Interviewer: How does a nanobody grip a site where nonpolar side chains and exposed backbone lie among charges of both signs? That is the problem posed by our target, a bacterial DUF6429 domain-containing protein.

The target sequence: MRCDEDKVNDAVLALLMLTAHEEGEFAARAWKGHDWDVLNRLHEKGFIGDPVSKAKSVLLTPAGLAKGRKLFEELFAKPS

The starting nanobody, numbered sequentially rather than by an antibody scheme: QVQLQESGGGLVQPGGSLRLSCAASGFPVSSYQMSWVRQAPGEGREWVSSILPGDGRTWYADSVKGRFTIARDNVKNTLYLLMDSLKSDDTAVYYCAKLEEDEYQPYRFYWGQGTQVTVSS

Co-folded model of the target and the binder:
């Protein structure tokens, strides 16, 4: 089944916010429980750290955290 | 020791341009994700732009995309932010930041002291 990779990338980046932890002002970590190809694309775009590692989590970079929060609000947040 | 020193800020009219510099020591700028972050008076800090290690792919906040350019000079070990078409809401202290990720530890940021950019008519 063919999909819009950009929309999939956006959805996964937004979903990474659900497990964001060790959160600082400009970066956080999130669990890697998503498709490898999507994580690799997010890494290539600079939104997450290298998913190829021993850790169960991946770094959300400043760009990734900023965009992920915005996307989460747009796609999933309940109105106040 | 990691040290970052920003410079190049100043007072400029709307529509003007500035080039910020960040002299780095203690590490090669090409080996780490480097970022510019800004803080306007009375506000929290806002991420502006990043440049990735290695091939130097760049990313920008929507608010500056198309107007700002992040660059680095690996020989001088210096990060730049070229700012064009400046607006009053770009007024802020601009910081250079180094992101360090460790597989077993949380990430760490190293910061410079900042350089003031003021855009006013």
């Amino acid at each position: 089944m063919r999909c819009d990779e950009d929309k999939v990338n956006d959805a996964v980046l937004a979903l990474l916010m659900l497990t964001a932890h060790e959160e600082g002002e400009f970066a956080a970590r999130a669990w890697k429980g998503h498709d490898w190809d999507v994580l690799n694309r997010l890494h290539e775009k600079g939104f997450i750290g290298d998913p190829v590692s021993k850790a169960k989590s991946v770094l959300l970079t400043p760009a990734g955290l900023a965009k992920g929060r915005k996307l989460f609000e747009e796609l999933f947040a309940k109105p106040s | 020791q990691v040290q970052l020193q920003e410079s190049g800020g100043g007072l400029v009219q709307p529509g003007g341009s500035l080039r910020l510099s960040c002299a780095a020591s203690g590490f090669p700028v090409s080996s780490y994700q480097m970022s510019w972050v800004r803080q306007a008076p009375g506000e929290g800090r806002e991420w502006v732009s990043s440049i990735l290690p290695g091939d130097g792919r760049t990313w920008y906040a929507d608010s500056v995309k198309g107007r700002f350019t992040i660059a680095r000079d690996n020989v001088k070990n210096t990060l730049y932010l070229l700012m064009d078409s400046l607006k009053s809401d770009d007024t802020a202290v601009y910081y250079c930041a180094k992101l360090e990720e460790d597989e077993y530890q949380p990430y760490r940021f190293y910061w410079g002291q900042g350089t003031q950019v003021t855009v006013s008519s």

Designer: Each candidate mutates the template, the best design so far, and replaces it only by ranking higher. Every structure and binding verdict here is computed, not measured.

Interviewer: Would Glu101Arg hurt the binder's grip?

Designer: No, predicted binding holds steady. This CDR3 position loses its salt bridge to target Arg29 and its contact with target Leu59, and binder Tyr107 drops a hydrogen bond. Binder Asp102 now reaches target Gly49 and Asp50, which may compensate.

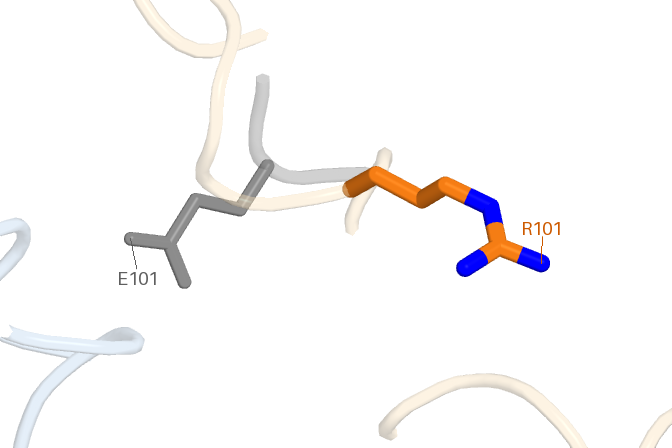
Glu101Arg, with the old binder laid onto the new pose, the old side chain gray and the new orange; target residues, blue elsewhere, are too distant to draw. Dashes in these pictures mark polar contacts in a single prediction; a bond that most other predictions lack is treated as absent in the text.

Interviewer: Does Gln33Tyr bring stronger binding than the template's?

Designer: Yes, stronger binding is predicted, and Tyr33 is carried forward. In CDR1, glutamine merely rests against target Thr61. Tyrosine keeps that contact, reaches target Pro62, and hydrogen-bonds to the target's Thr61 and Ala63 backbone, suggesting a closer fit.

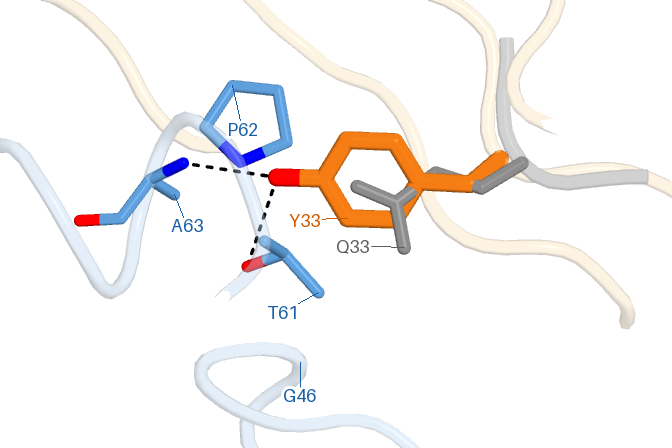
Gln33Tyr beside target Gly46, Thr61, Pro62 and Ala63.

Interviewer: Up, down or flat after Leu52Val?

Designer: Up, in the prediction, so Val52 joins the template. Leucine in CDR2 touches target Lys45 and Gly46, whereas valine touches only Gly46. A shorter side chain may sit more comfortably against this backbone.

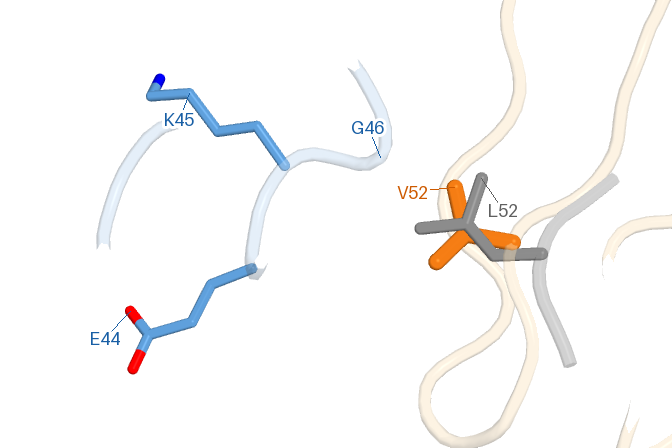
Leu52Val near target Glu44, Lys45 and Gly46.

Interviewer: Should I expect Glu101Asp to boost binding?

Designer: No, expect no change. The shorter acid still pairs with target Arg29 and lies against target Leu59, so either length seems to serve. The template keeps glutamate.

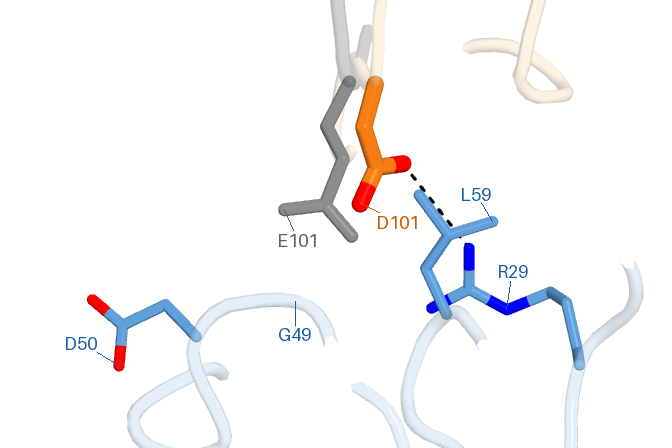
Glu101Asp with target Arg29, Gly49, Asp50 and Leu59.

Interviewer: Does binding survive Trp59Leu/Glu101Lys intact?

Designer: No, it is predicted to weaken. At binder position 59 in CDR2, leucine still meets target Phe47 and Ala63 but cannot make tryptophan's hydrogen bond to the target's Lys45 backbone. Lysine at 101 gives up the salt bridge to target Arg29. Either loss could contribute, and this candidate cannot separate them.

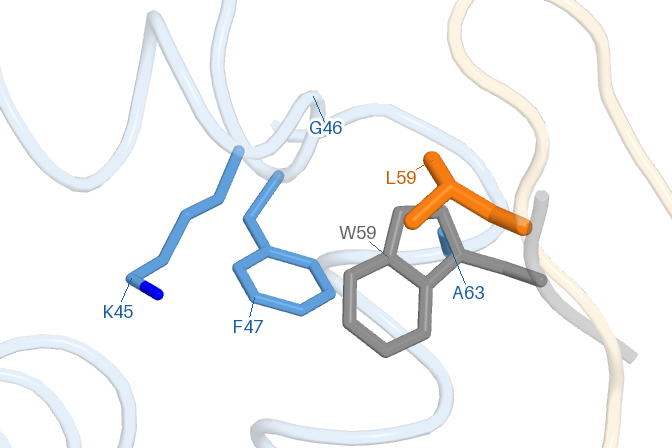
Trp59Leu against target Lys45, Gly46, Phe47 and Ala63.

Interviewer: Gain, loss or no change from Ser35Trp?

Designer: A large predicted loss. This CDR1 serine only grazes target Pro62, and with tryptophan the complex cannot be modelled reliably. The bulky rings probably lack room.

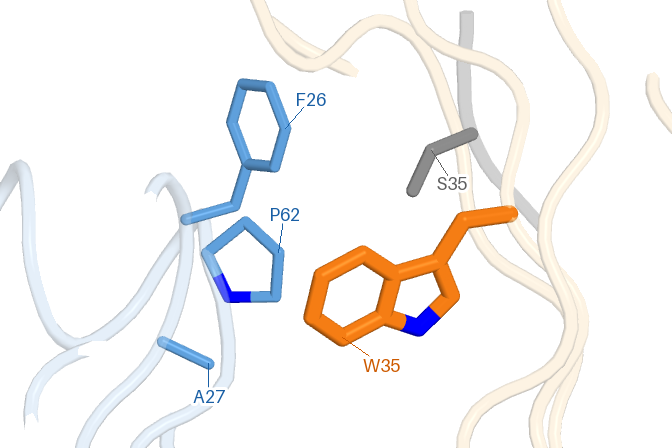
Ser35Trp near target Phe26, Ala27 and Pro62.

Interviewer: Would Trp59Tyr loosen the grip?

Designer: No, modelled binding holds steady. Tyrosine preserves the hydrogen bond to the target's Lys45 backbone and the packing against its Phe47 and Ala63. Either aromatic hydrogen-bond donor seems suitable, and tryptophan stays.

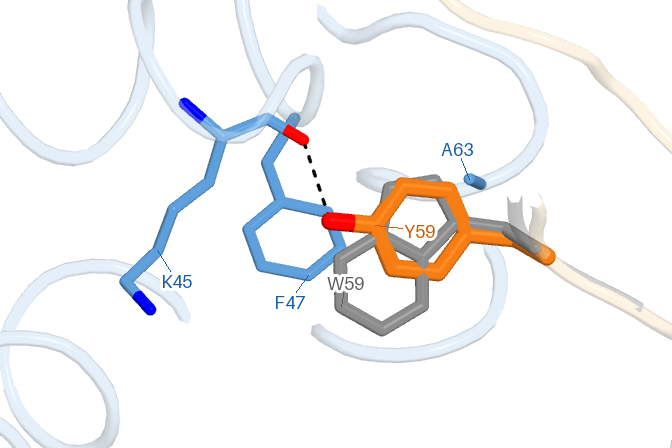
Trp59Tyr beside target Lys45, Phe47 and Ala63.

Interviewer: Does Tyr33Thr/Tyr107Val bind more strongly than the template?

Designer: No, predicted binding weakens. Threonine hardly reaches target Thr61 and loses tyrosine's hydrogen bonds. In CDR3, valine still contacts target Ala27 and Leu59 and adds Arg29, but forfeits hydrogen bonds to the target backbone at Gly24 and Ala27. New contacts from binder Glu103 to target Ser53 and Ala55 apparently fall short of compensating. Neither mutation can be blamed alone.

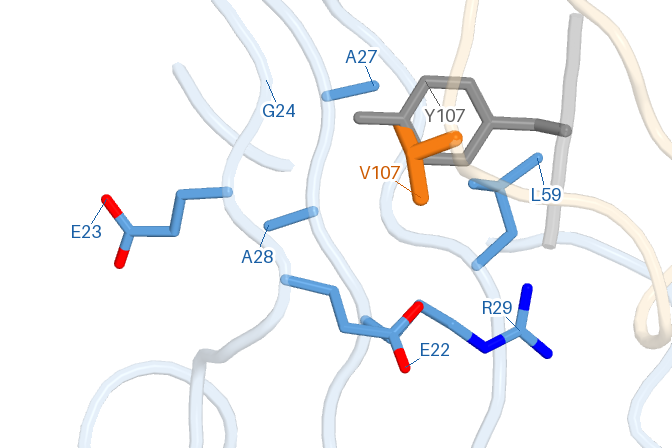
Tyr107Val among target residues including Gly24, Ala27, Arg29 and Leu59.

Interviewer: Is binding up, down or flat after Tyr33Pro?

Designer: Flat, as computed. Tyrosine's packing and hydrogen bonds around target Thr61 vanish, and proline makes no lasting contact in their place. The contacts don't explain this result. The template retains Tyr33.

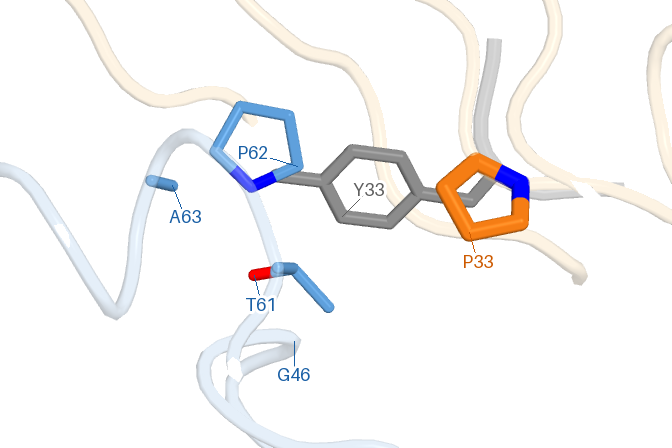
Tyr33Pro with target Gly46, Thr61, Pro62 and Ala63.

Interviewer: Should I expect a boost from Leu99Arg?

Designer: No, expect a steep decline. This CDR3 leucine lies against target Leu59, while the arginine variant has no trustworthy bound arrangement. Burying a long, charged side chain at a nonpolar contact is probably costly.

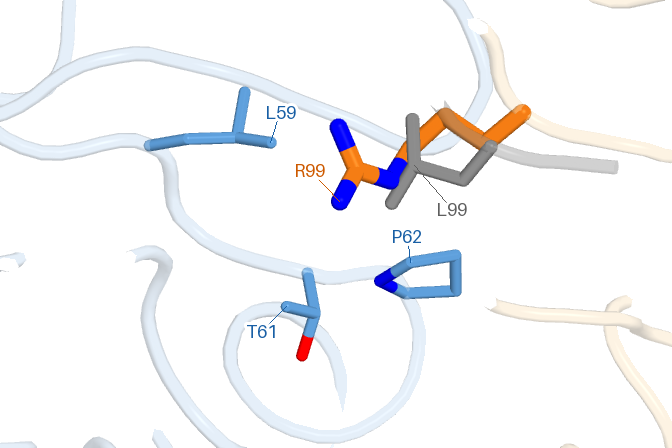
Leu99Arg near target Leu59, Thr61 and Pro62.

Interviewer: Does binding come through Tyr107Phe intact?

Designer: Yes, intact in the prediction, though no better, so tyrosine stays. Removing the hydroxyl removes the hydrogen bonds to target Gly24 and Ala27, but the ring still covers target Ala27 and Leu59. Ring packing may matter more than those bonds, although binder Glu103 also gains a hydrogen bond to the target's Lys54 backbone.

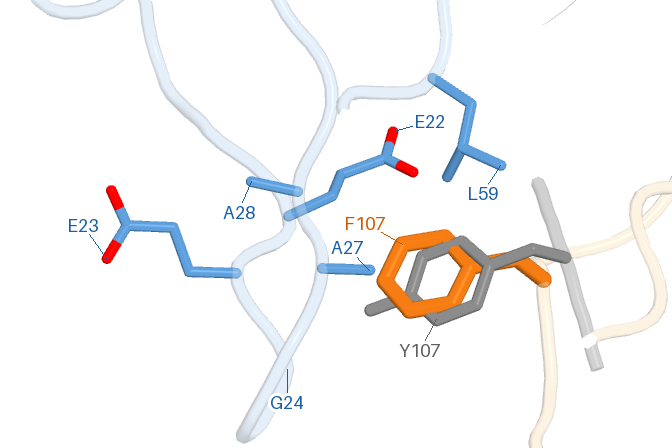
Tyr107Phe among target residues including Gly24, Ala27, Ala28 and Leu59.

Interviewer: Is Ser35Met a gain, a loss or no change?

Designer: No predicted change, and it isn't kept. Methionine reaches target Phe26 and Pro62, where serine scarcely meets the proline, while binder Tyr33 loses touch with target Gly46. There seems to be room for a flexible chain, without net benefit.

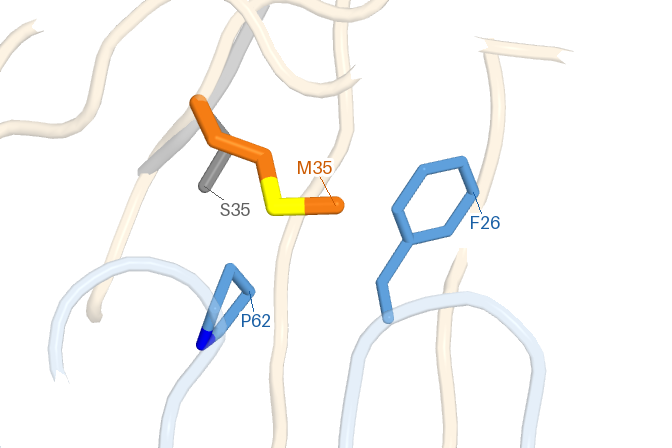
Ser35Met beside target Phe26 and Pro62.

Interviewer: Would Arg57Gln hurt the binder's hold?

Designer: No, it is expected to stay level. This CDR2 arginine rests against target Lys45, putting positive charges together. Glutamine removes that pairing and only brushes the lysine. Elsewhere, binder Glu103 gains a hydrogen bond to target Lys54 and binder Phe109 leaves target Ala27. The template stands.

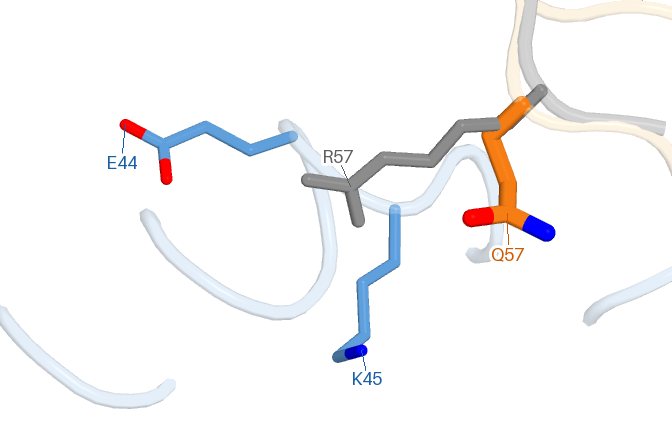
Arg57Gln near target Glu44 and Lys45.

Interviewer: Does Arg57Ile bring about stronger binding?

Designer: Yes, the prediction is stronger, and Ile57 enters the template. Isoleucine also ends the like-charge pairing, just skimming target Glu44 and Lys45. Since glutamine removes the charge without a gain, that cannot be the whole reason. Isoleucine's branched, nonpolar shape may help, but the contacts don't show how.

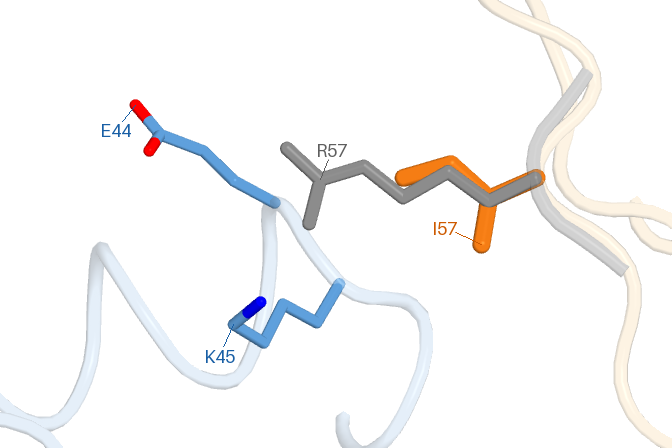
Arg57Ile near target Glu44 and Lys45.

Interviewer: Up, down or flat with Ser35Ile/Glu101Asp?

Designer: Up, by prediction, and both mutations are carried forward. Isoleucine settles against target Pro62, which serine only grazes, and aspartate maintains glutamate's contacts with target Arg29 and Leu59. Glu101Asp alone is neutral on an earlier template, which points toward Ile35, but isoleucine is not tested alone.

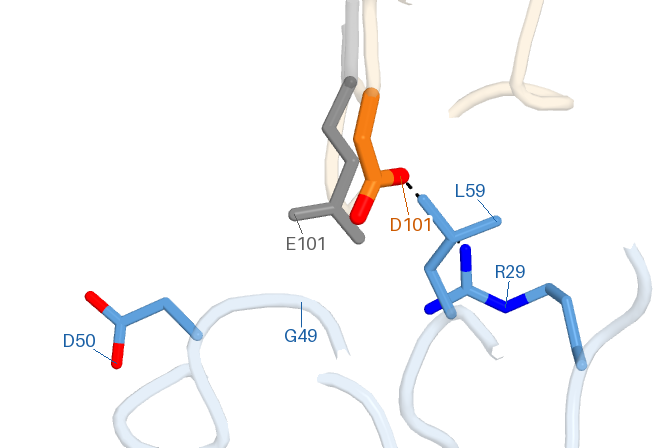
Glu101Asp in the double mutant, with target Arg29, Gly49, Asp50 and Leu59.

Interviewer: Should I expect Tyr33Asp to boost binding?

Designer: No, expect a decline. Aspartate keeps only a faint contact with target Thr61, losing tyrosine's hydrogen bonds and its packing against target Gly46 and Pro62. Proline loses these without penalty on an earlier template, so the cost may come from placing a charge here.

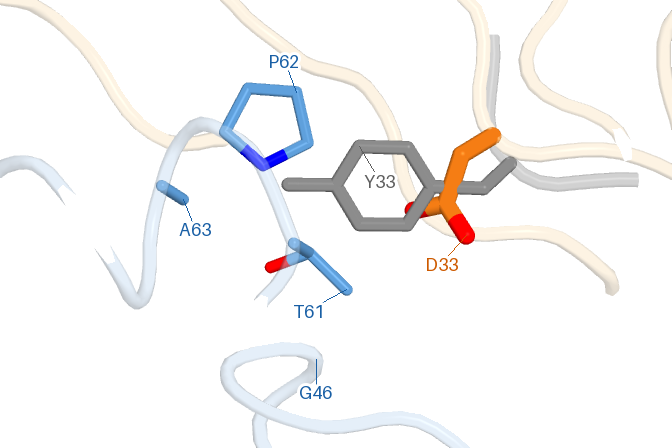
Tyr33Asp beside target Gly46, Thr61, Pro62 and Ala63.

Interviewer: Does binding survive Ile35Trp intact?

Designer: No, it is predicted to weaken sharply. Isoleucine fits against target Pro62, whereas tryptophan again leaves the binder without a reliable placement. With serine, methionine and isoleucine all accommodated, rigid bulk is the likely problem.

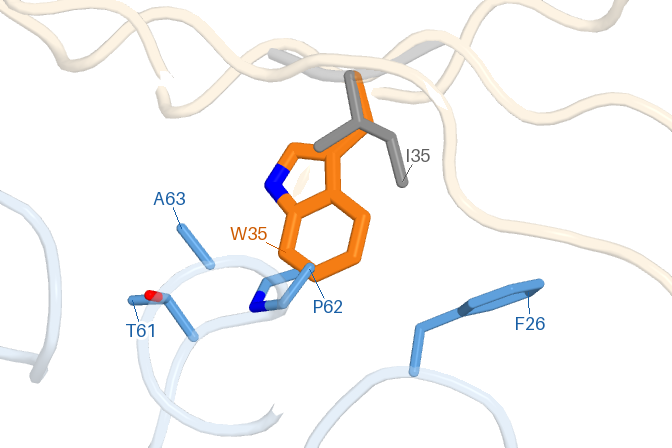
Ile35Trp laid onto the earlier design's pose, with target Phe26, Thr61, Pro62 and Ala63.

Interviewer: Which design ranks best overall?

Designer: The one carrying Gln33Tyr/Ser35Ile/Leu52Val/Arg57Ile/Glu101Asp. Its predicted binding is far better than the start's, and its interface is modelled with confidence.

Its sequence: QVQLQESGGGLVQPGGSLRLSCAASGFPVSSYYMIWVRQAPGEGREWVSSIVPGDGITWYADSVKGRFTIARDNVKNTLYLLMDSLKSDDTAVYYCAKLEDDEYQPYRFYWGQGTQVTVSS

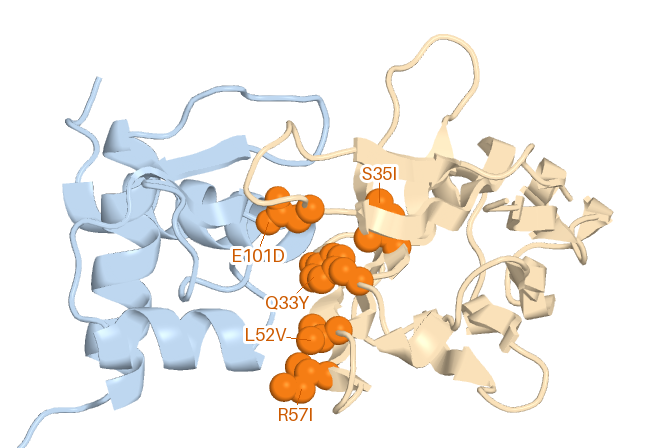
The final complex, with the target pale blue, the binder pale orange and side chains that differ from the start as orange spheres.

Interviewer: What does this target want from a binder?

Designer: The predictions favor a nonpolar center with polar partners around it. Binder Val37, Trp47, Phe109 and Trp111 gather around target Phe26, while binder Arg45 and Asp62 pair with target Glu25 and Lys70, respectively. None of these is mutated, so their importance is inferred from the structure.

Among the binder positions that vary, the predictions favor leucine at 99 against target Leu59, a medium nonpolar side chain such as isoleucine at 35 against target Pro62, compact valine at 52 and isoleucine at 57. Aromatic rings suit 107 and 59, the latter with a donor for the target's Lys45 backbone. Tyrosine suits 33, though proline matches it. Either acid at 101 pairs with target Arg29, but that bridge appears dispensable.

They argue most strongly against tryptophan at 35 and arginine at 99. They also disfavor aspartate at 33 and the pairs Trp59Leu/Glu101Lys and Tyr33Thr/Tyr107Val, both of which trade away aromatic side chains and hydrogen bonds together.